Biochemist: How does a binder grip a site made mostly of loops, where exposed hydrophobic side chains lie among arginines and aspartates? The target is an ABC-type transport auxiliary lipoprotein component domain-containing protein from Verrucomicrobiota.

Target: MNRLPASRAASLLAVALTAAGCASYQLGPVNPAIPAGQAVEVGLFQNATPLPGLAESVNASIRRELQRDGTFALATADDGDVLLTGSIDTYRRSPVSFQPRDILTVRDFEVELITRVRAAEKATGQVLLDRELTGRTTVRLGGDLASAERQALPLLANDLAKQAVALLAEGGW

Starting minibinder, 76 residues: SKEKEEEIDKEFMEASKKLQKEFLKYLKKEYEEHKKEHGGDYEKMKEFYLAMMEEYFAGFDKLDLEEGEKLKEANQ

A model of the two together, with the target as the first chain:
Amino acid sequence: MNRLPASRAASLLAVALTAAGCASYQLGPVNPAIPAGQAVEVGLFQNATPLPGLAESVNASIRRELQRDGTFALATADDGDVLLTGSIDTYRRSPVSFQPRDILTVRDFEVELITRVRAAEKATGQVLLDRELTGRTTVRLGGDLASAERQALPLLANDLAKQAVALLAEGGW
Amino acid sequence: SKEKEEEIDKEFMEASKKLQKEFLKYLKKEYEEHKKEHGGDYEKMKEFYLAMMEEYFAGFDKLDLEEGEKLKEANQ
Repeated sequence: MNRLPASRAASLLAVALTAAGCASYQLGPVNPAIPAGQAVEVGLFQNATPLPGLAESVNASIRRELQRDGTFALATADDGDVLLTGSIDTYRRSPVSFQPRDILTVRDFEVELITRVRAAEKATGQVLLDRELTGRTTVRLGGDLASAERQALPLLANDLAKQAVALLAEGGW
Repeated sequence: SKEKEEEIDKEFMEASKKLQKEFLKYLKKEYEEHKKEHGGDYEKMKEFYLAMMEEYFAGFDKLDLEEGEKLKEANQ
């Protein structure tokens, strides 16, 4: 009974499987990128500001930006690889310019949305990214400030979303 | 309810327009007084303007907080 045993074929298959599926451990202090093609699930964004609707606007903007960017897949159910969450902590207004000849007319002011963004590997809970981001846009101070701000909020959410997705795609956090 | 939220929104919009009108009146008065003492000093006039705008935005922040509390109560 002198057959090449199935153990040699199994060993060659095991070597091929380990070589093809060999998981590389991180070596040294490195901030690894989230692999391209991973599915990102956009989870809860807590709204600690008094402004209504910001969480929905930020969530929608991030989903839209993920699809536009294309580095990651957008998870459509609770089956993502990476869970992206956050906390919208502060809404701030700042004057943009001073015009001494026309002090009663401020043409623009800046609005900021300070948001902590967290990405975690869903299977393990390992935090991959935890950063504070600031979305910004300009609002004209004029006749109806409240209406102008409400029209600017989607632009503010879009700016924040572009930063968040770029940060995820770049990896160096 | 929707009817309650619309009423809260209308009150907020009216309060914000009133705040803006009253602030512009106040700013005009304070600017003329400050100009008498510090006219021609760009940095002092800029400091005055920024302080007045901070006061205006703080007033508007208070309106935002009041609306937010009313909306929370209406949804309970």

Structural biologist: It must cover those side chains while accommodating the charges. Here two binder helices lie across the target's F98, I103, L104, L145 and A146, with salt bridges to its R93 and R150. Every structure and every gain, loss or tie is computed, not measured.

Biochemist: Each step is compared with the reference, the best design so far. What does S16V do?

Structural biologist: Predicted affinity decreases sharply, and no reliable pose emerges. The serine in helix 1 only grazes target A146, so perhaps a branched side chain lacks room there, or the hydroxyl matters.

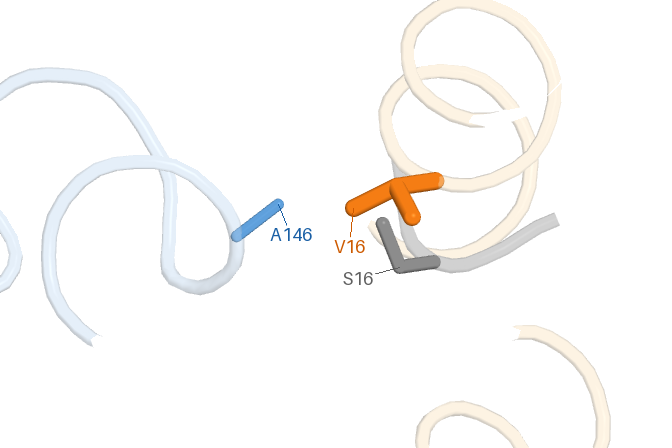
S16V beside target A146, with the old side chain gray, the new one orange and target residues blue. Throughout, dashed lines are the polar contacts of just the one model drawn; the text follows the consensus of the predictions, so the two can differ.

Biochemist: And Q20L with G68H?

Structural biologist: The pair is predicted to be beneficial and becomes the reference. Q20 merely brushes the target, whereas leucine rests against its L141 and G143. In helix 2, H68 reaches target P52, where glycine offered no side chain. Binder S16 also gains a hydrogen bond to the target's A146 backbone. Better hydrophobic coverage plausibly helps, but the credit cannot be divided.

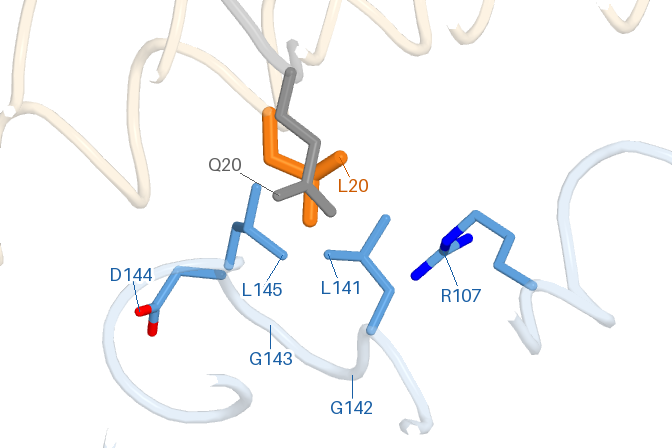
Q20L with target L141, G143 and L145.

Biochemist: What about K28M and F57H?

Structural biologist: They are predicted to weaken binding greatly, leaving no dependable pose. In the reference, K28 lies against target L104, and F57 against target R93, F109 and L145. A smaller, more polar ring may suit that pocket poorly, though either mutation could be responsible.

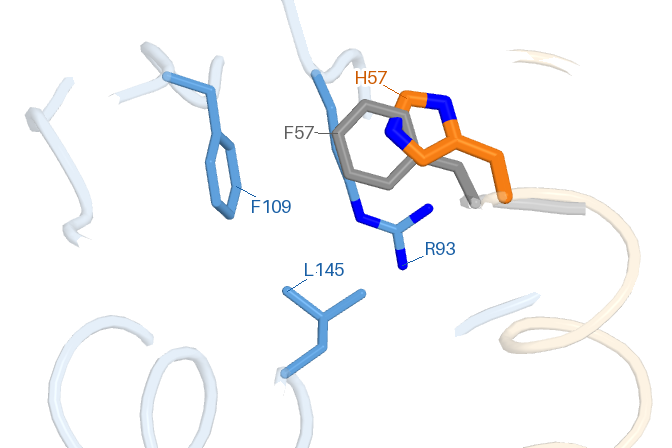
F57H overlaid on the reference pose, with target R93, F109 and L145.

Biochemist: Y56L, F60Q and D61Q together?

Structural biologist: That variant comes out far behind in the prediction and cannot be placed confidently. Both original rings cover target L145, and D61 pairs with target R93, so this step alters hydrophobic contact and removes a charge pair at once.

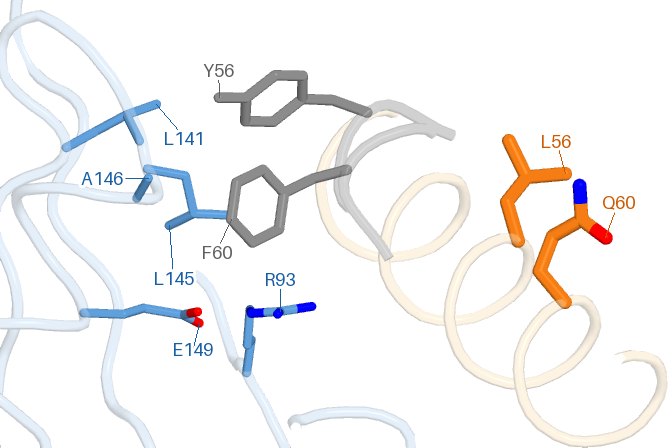
F60Q and Y56L overlaid on the reference pose, with target R93, L141 and L145.

Biochemist: And F60Q alone?

Structural biologist: It is predicted to be neutral, so the reference stays. Glutamine keeps the contact with target L145 and trades A146 for R93. The ring seems dispensable, and its loss alone cannot explain the previous result.

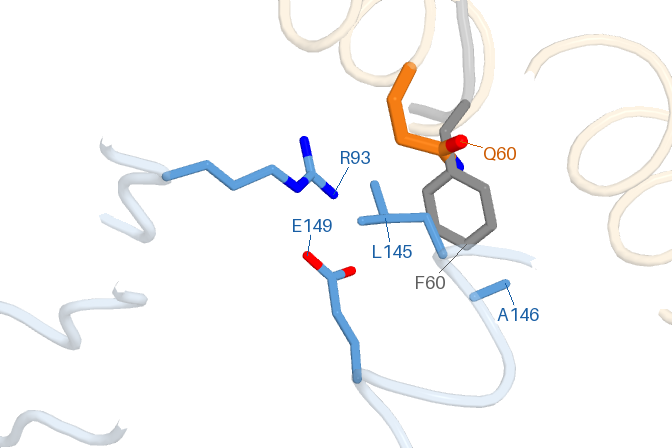
F60Q with target R93, L145 and A146.

Biochemist: How do K17N, Y49F and D61Y fare?

Structural biologist: They are predicted to be strongly deleterious, with no trustworthy pose. K17 normally touches target D144, and Y49 sits among target P95, F98 and I103. The salt bridge from D61 is removed again, but these changes cannot be separated here.

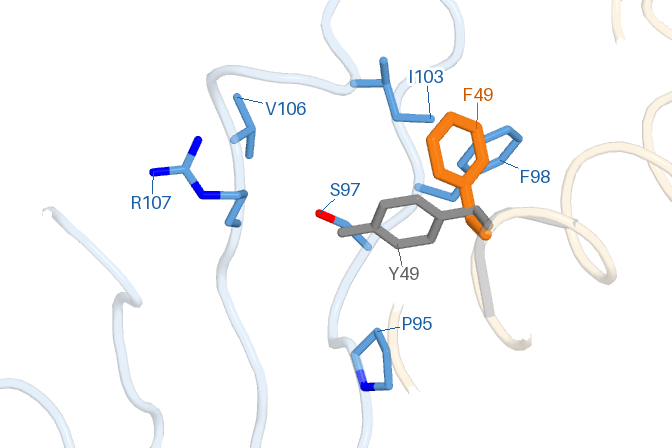
Y49F overlaid on the reference pose, with target P95, F98 and I103.

Biochemist: What happens with L27Y and K46L?

Structural biologist: The design is predicted to bind much worse. Tyrosine retains target L104 but loses I103, while L46 gives up the lysine's contact with target F98. The binder shifts, and its Y31 and Y42 also lose contacts with that loop. The larger ring may be crowding it.

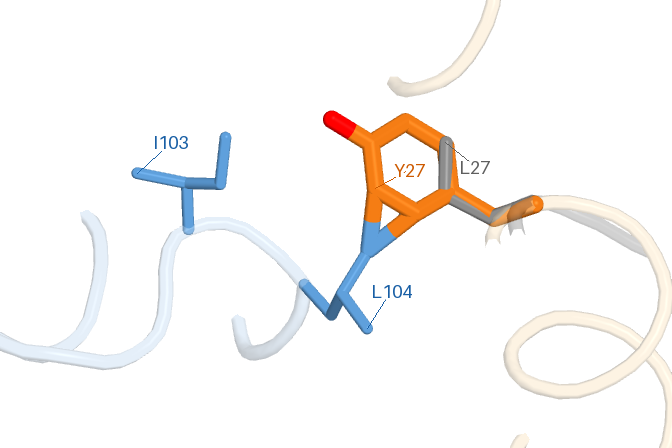
L27Y with target I103 and L104, the earlier binder overlaid on the variant's pose.

Biochemist: And K25P?

Structural biologist: Predicted affinity decreases steeply, and the binder sits differently. Neither residue makes a lasting target contact. Proline lacks the amide hydrogen needed within a helix, so it probably distorts helix 1.

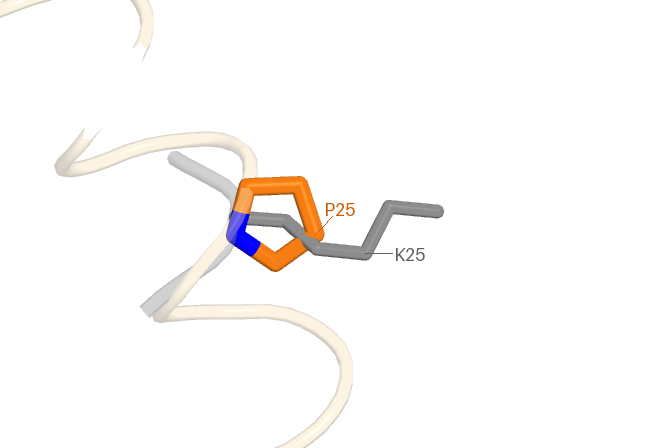
K25P, with the earlier binder overlaid on the variant's pose.

Biochemist: What about M45D, F60Q and E67R?

Structural biologist: These are predicted to strengthen binding, and all three enter the reference. D45 keeps the methionine's contact with target F98 and adds I103. Q60 again touches target R93 and L145. E67 barely reached target R150, whereas R67 lies against target P52, despite bringing a like charge near R150. Since F60Q alone was predicted neutral, the gain probably involves the other mutations, though the contacts do not fully explain it.

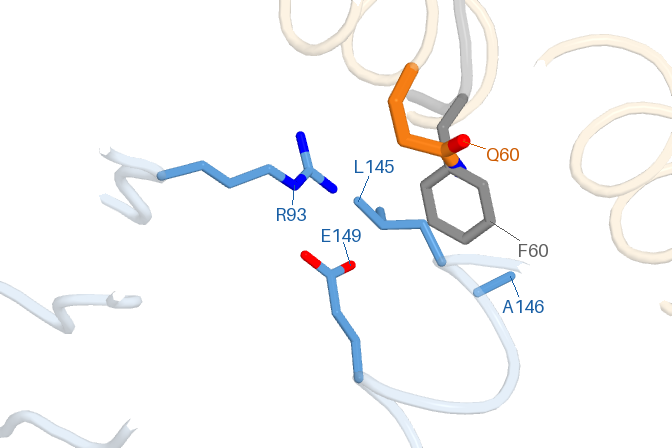
F60Q beside target R93, L145, A146 and E149.

Biochemist: K17N and Y49F, with D61 left in place?

Structural biologist: The pair comes out far behind in the prediction, in another pose. N17 leaves target D144 for R93 and L145, and F49 moves from target F98 and I103 to V96 and L104. Phenylalanine cannot make the hydrogen bond from Y49 to the target's T105 backbone, which may matter, as may losing a positive charge near D144. The earlier triple's decline therefore need not come from D61Y.

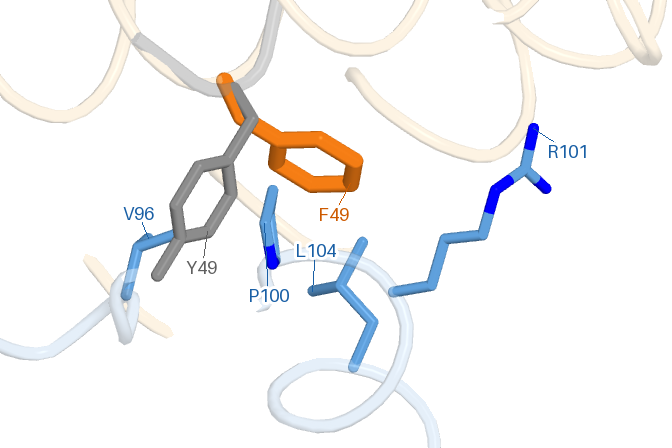
Y49F with target V96 and L104, the earlier binder overlaid on the variant's pose.

Biochemist: How about L27D with F57W?

Structural biologist: They are predicted to weaken binding substantially. D27 exchanges hydrophobic contact with target L104 for a salt bridge to R107. W57 keeps most of the phenylalanine's neighbours and gains a backbone hydrogen bond with target R93, but loses L145. Binder D64 also ends up near the like-charged target E149. The new polar bonds apparently do not compensate.

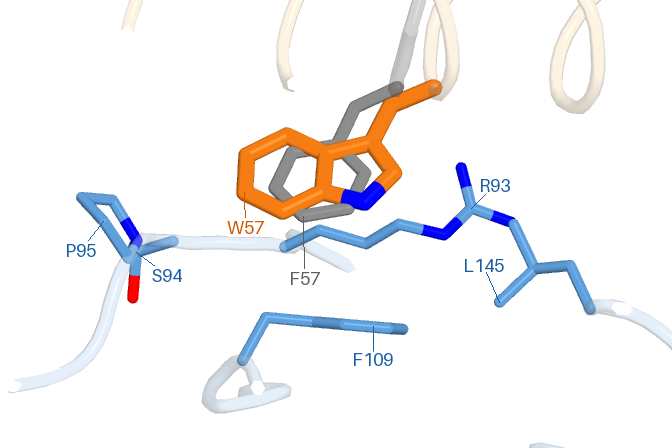
F57W with target R93, P95, F109 and L145.

Biochemist: And K46Y, F48D and M53I?

Structural biologist: Together they are predicted to be neutral and are not kept. Y46 adds target P100 to F98, D48 loses the ring's contact with target I103, and I53 holds target P95 while swapping V106 for F98. These positions may be tolerant, or gains and losses may cancel.

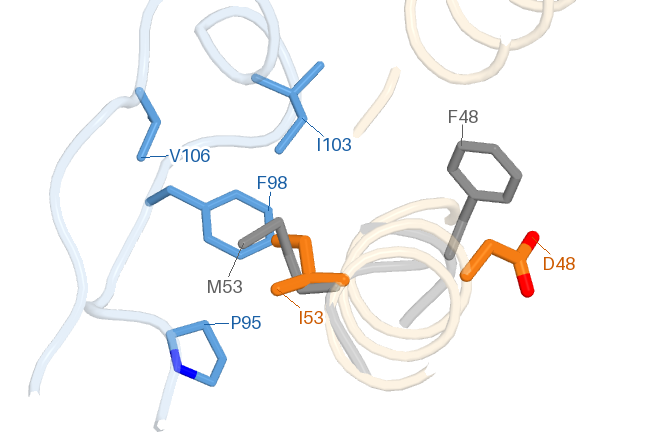
M53I and F48D with target P95, F98, I103 and V106.

Biochemist: What do L20F, M53E and D61T give?

Structural biologist: Predicted affinity decreases greatly, and the binder docks elsewhere. F20 leaves target L141 for P50 and Y91, E53 leaves target P95 and V106 for P52 and G53, and T61 loses the salt bridge to target R93. Added bulk, a charge on a hydrophobic patch and the lost ion pair are all plausible causes.

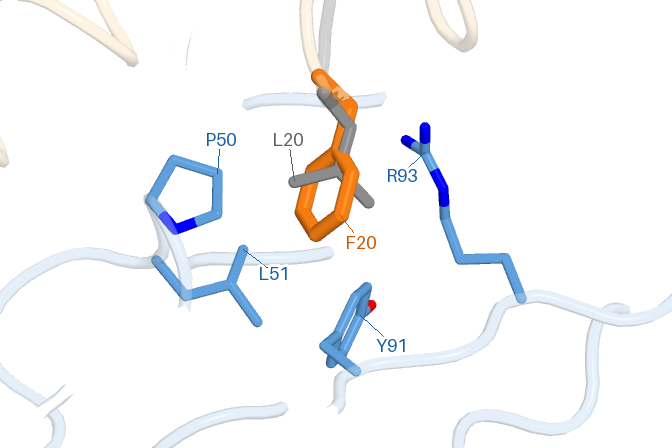
L20F with target P50 and Y91, the earlier binder overlaid on the variant's pose.

Biochemist: L27M, Y42W and K46Q?

Structural biologist: The prediction is essentially unchanged, so the reference stands. M27 still meets target L104 and Q46 still meets F98, although W42 only skims F98 and loses P100. Position 46 has now accepted two replacements, which suggests, without isolating it, that L27Y was the trouble alongside K46L.

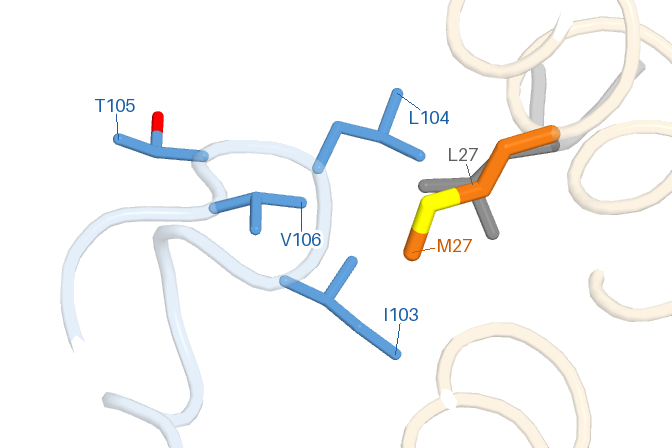
L27M with target I103 and L104.

Biochemist: And L65I?

Structural biologist: It is predicted to be neutral and is not adopted. Either isomer rests on target P50, so the branching seems unimportant there.

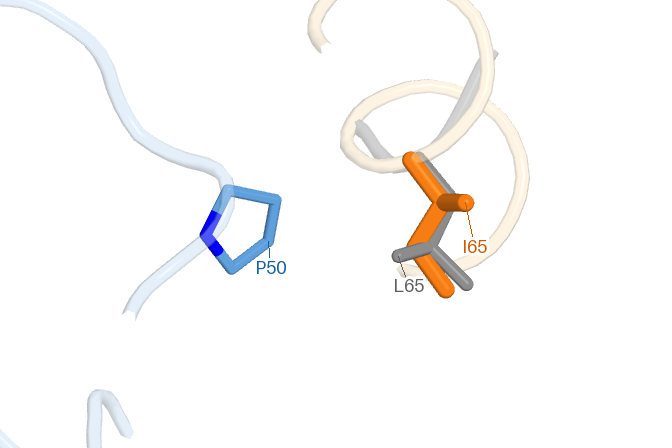
L65I with target P50.

Biochemist: What about Y56L by itself?

Structural biologist: It is predicted to bind better and becomes the reference. Leucine touches target V106 and L145 just as tyrosine does, while binder S16 gains contact with target A146 and a hydrogen bond to the L145 backbone. The smaller side chain may let helix 1 settle closer. This also casts suspicion on D61Q in the earlier triple with Y56L and F60Q, although the background has changed.

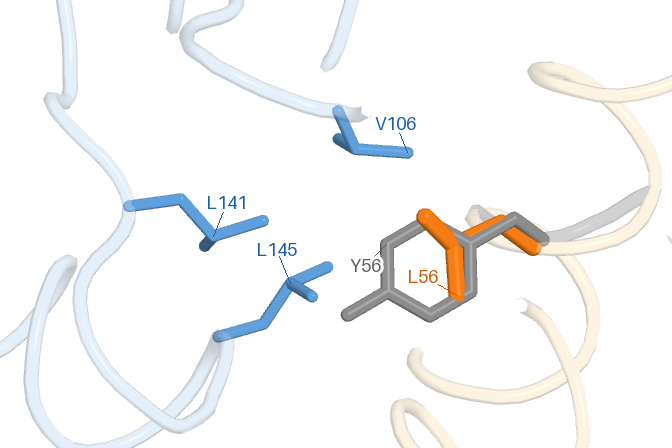
Y56L with target V106, L141 and L145.

Biochemist: Which design is best overall?

Structural biologist: The one carrying Q20L, M45D, Y56L, F60Q, E67R and G68H. It is predicted to bind far better than the start, with a confidently modelled interface.

Final design: SKEKEEEIDKEFMEASKKLLKEFLKYLKKEYEEHKKEHGGDYEKDKEFYLAMMEELFAGQDKLDLERHEKLKEANQ

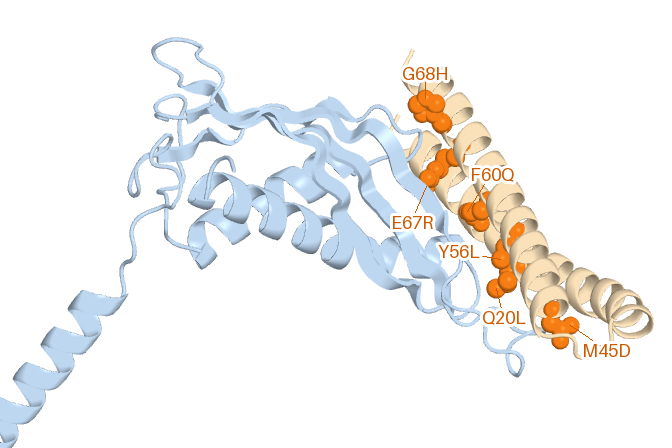
The final complex, with the target pale blue, the binder pale orange and side chains differing from the start as orange spheres.

Biochemist: So what does this target want?

Structural biologist: The predictions favor moderately sized hydrophobic side chains on its hydrophobic patches: binder L20 on target L141, L56 on V106 and L145, leucine or methionine at 27 on L104, and methionine or isoleucine at 53 on P95. They favor keeping binder F57 against target F109 and Y49 against F98 and I103, while binder L65, R67, H68 and L71 cover the target's P50 and P52.

Among polar contacts, they favor a serine at binder position 16 for the target backbone, K17 beside target D144, and acids at 61 and 64 facing target R93 and at 9 facing R150. Binder positions 46, 60 and 65 look more permissive.

They disfavor valine at 16 and proline within helix 1. Larger rings at 20, 27 or 57, acids at 27 or 53, and losing D61 also look unfavorable, though those mutations only ever appear alongside others.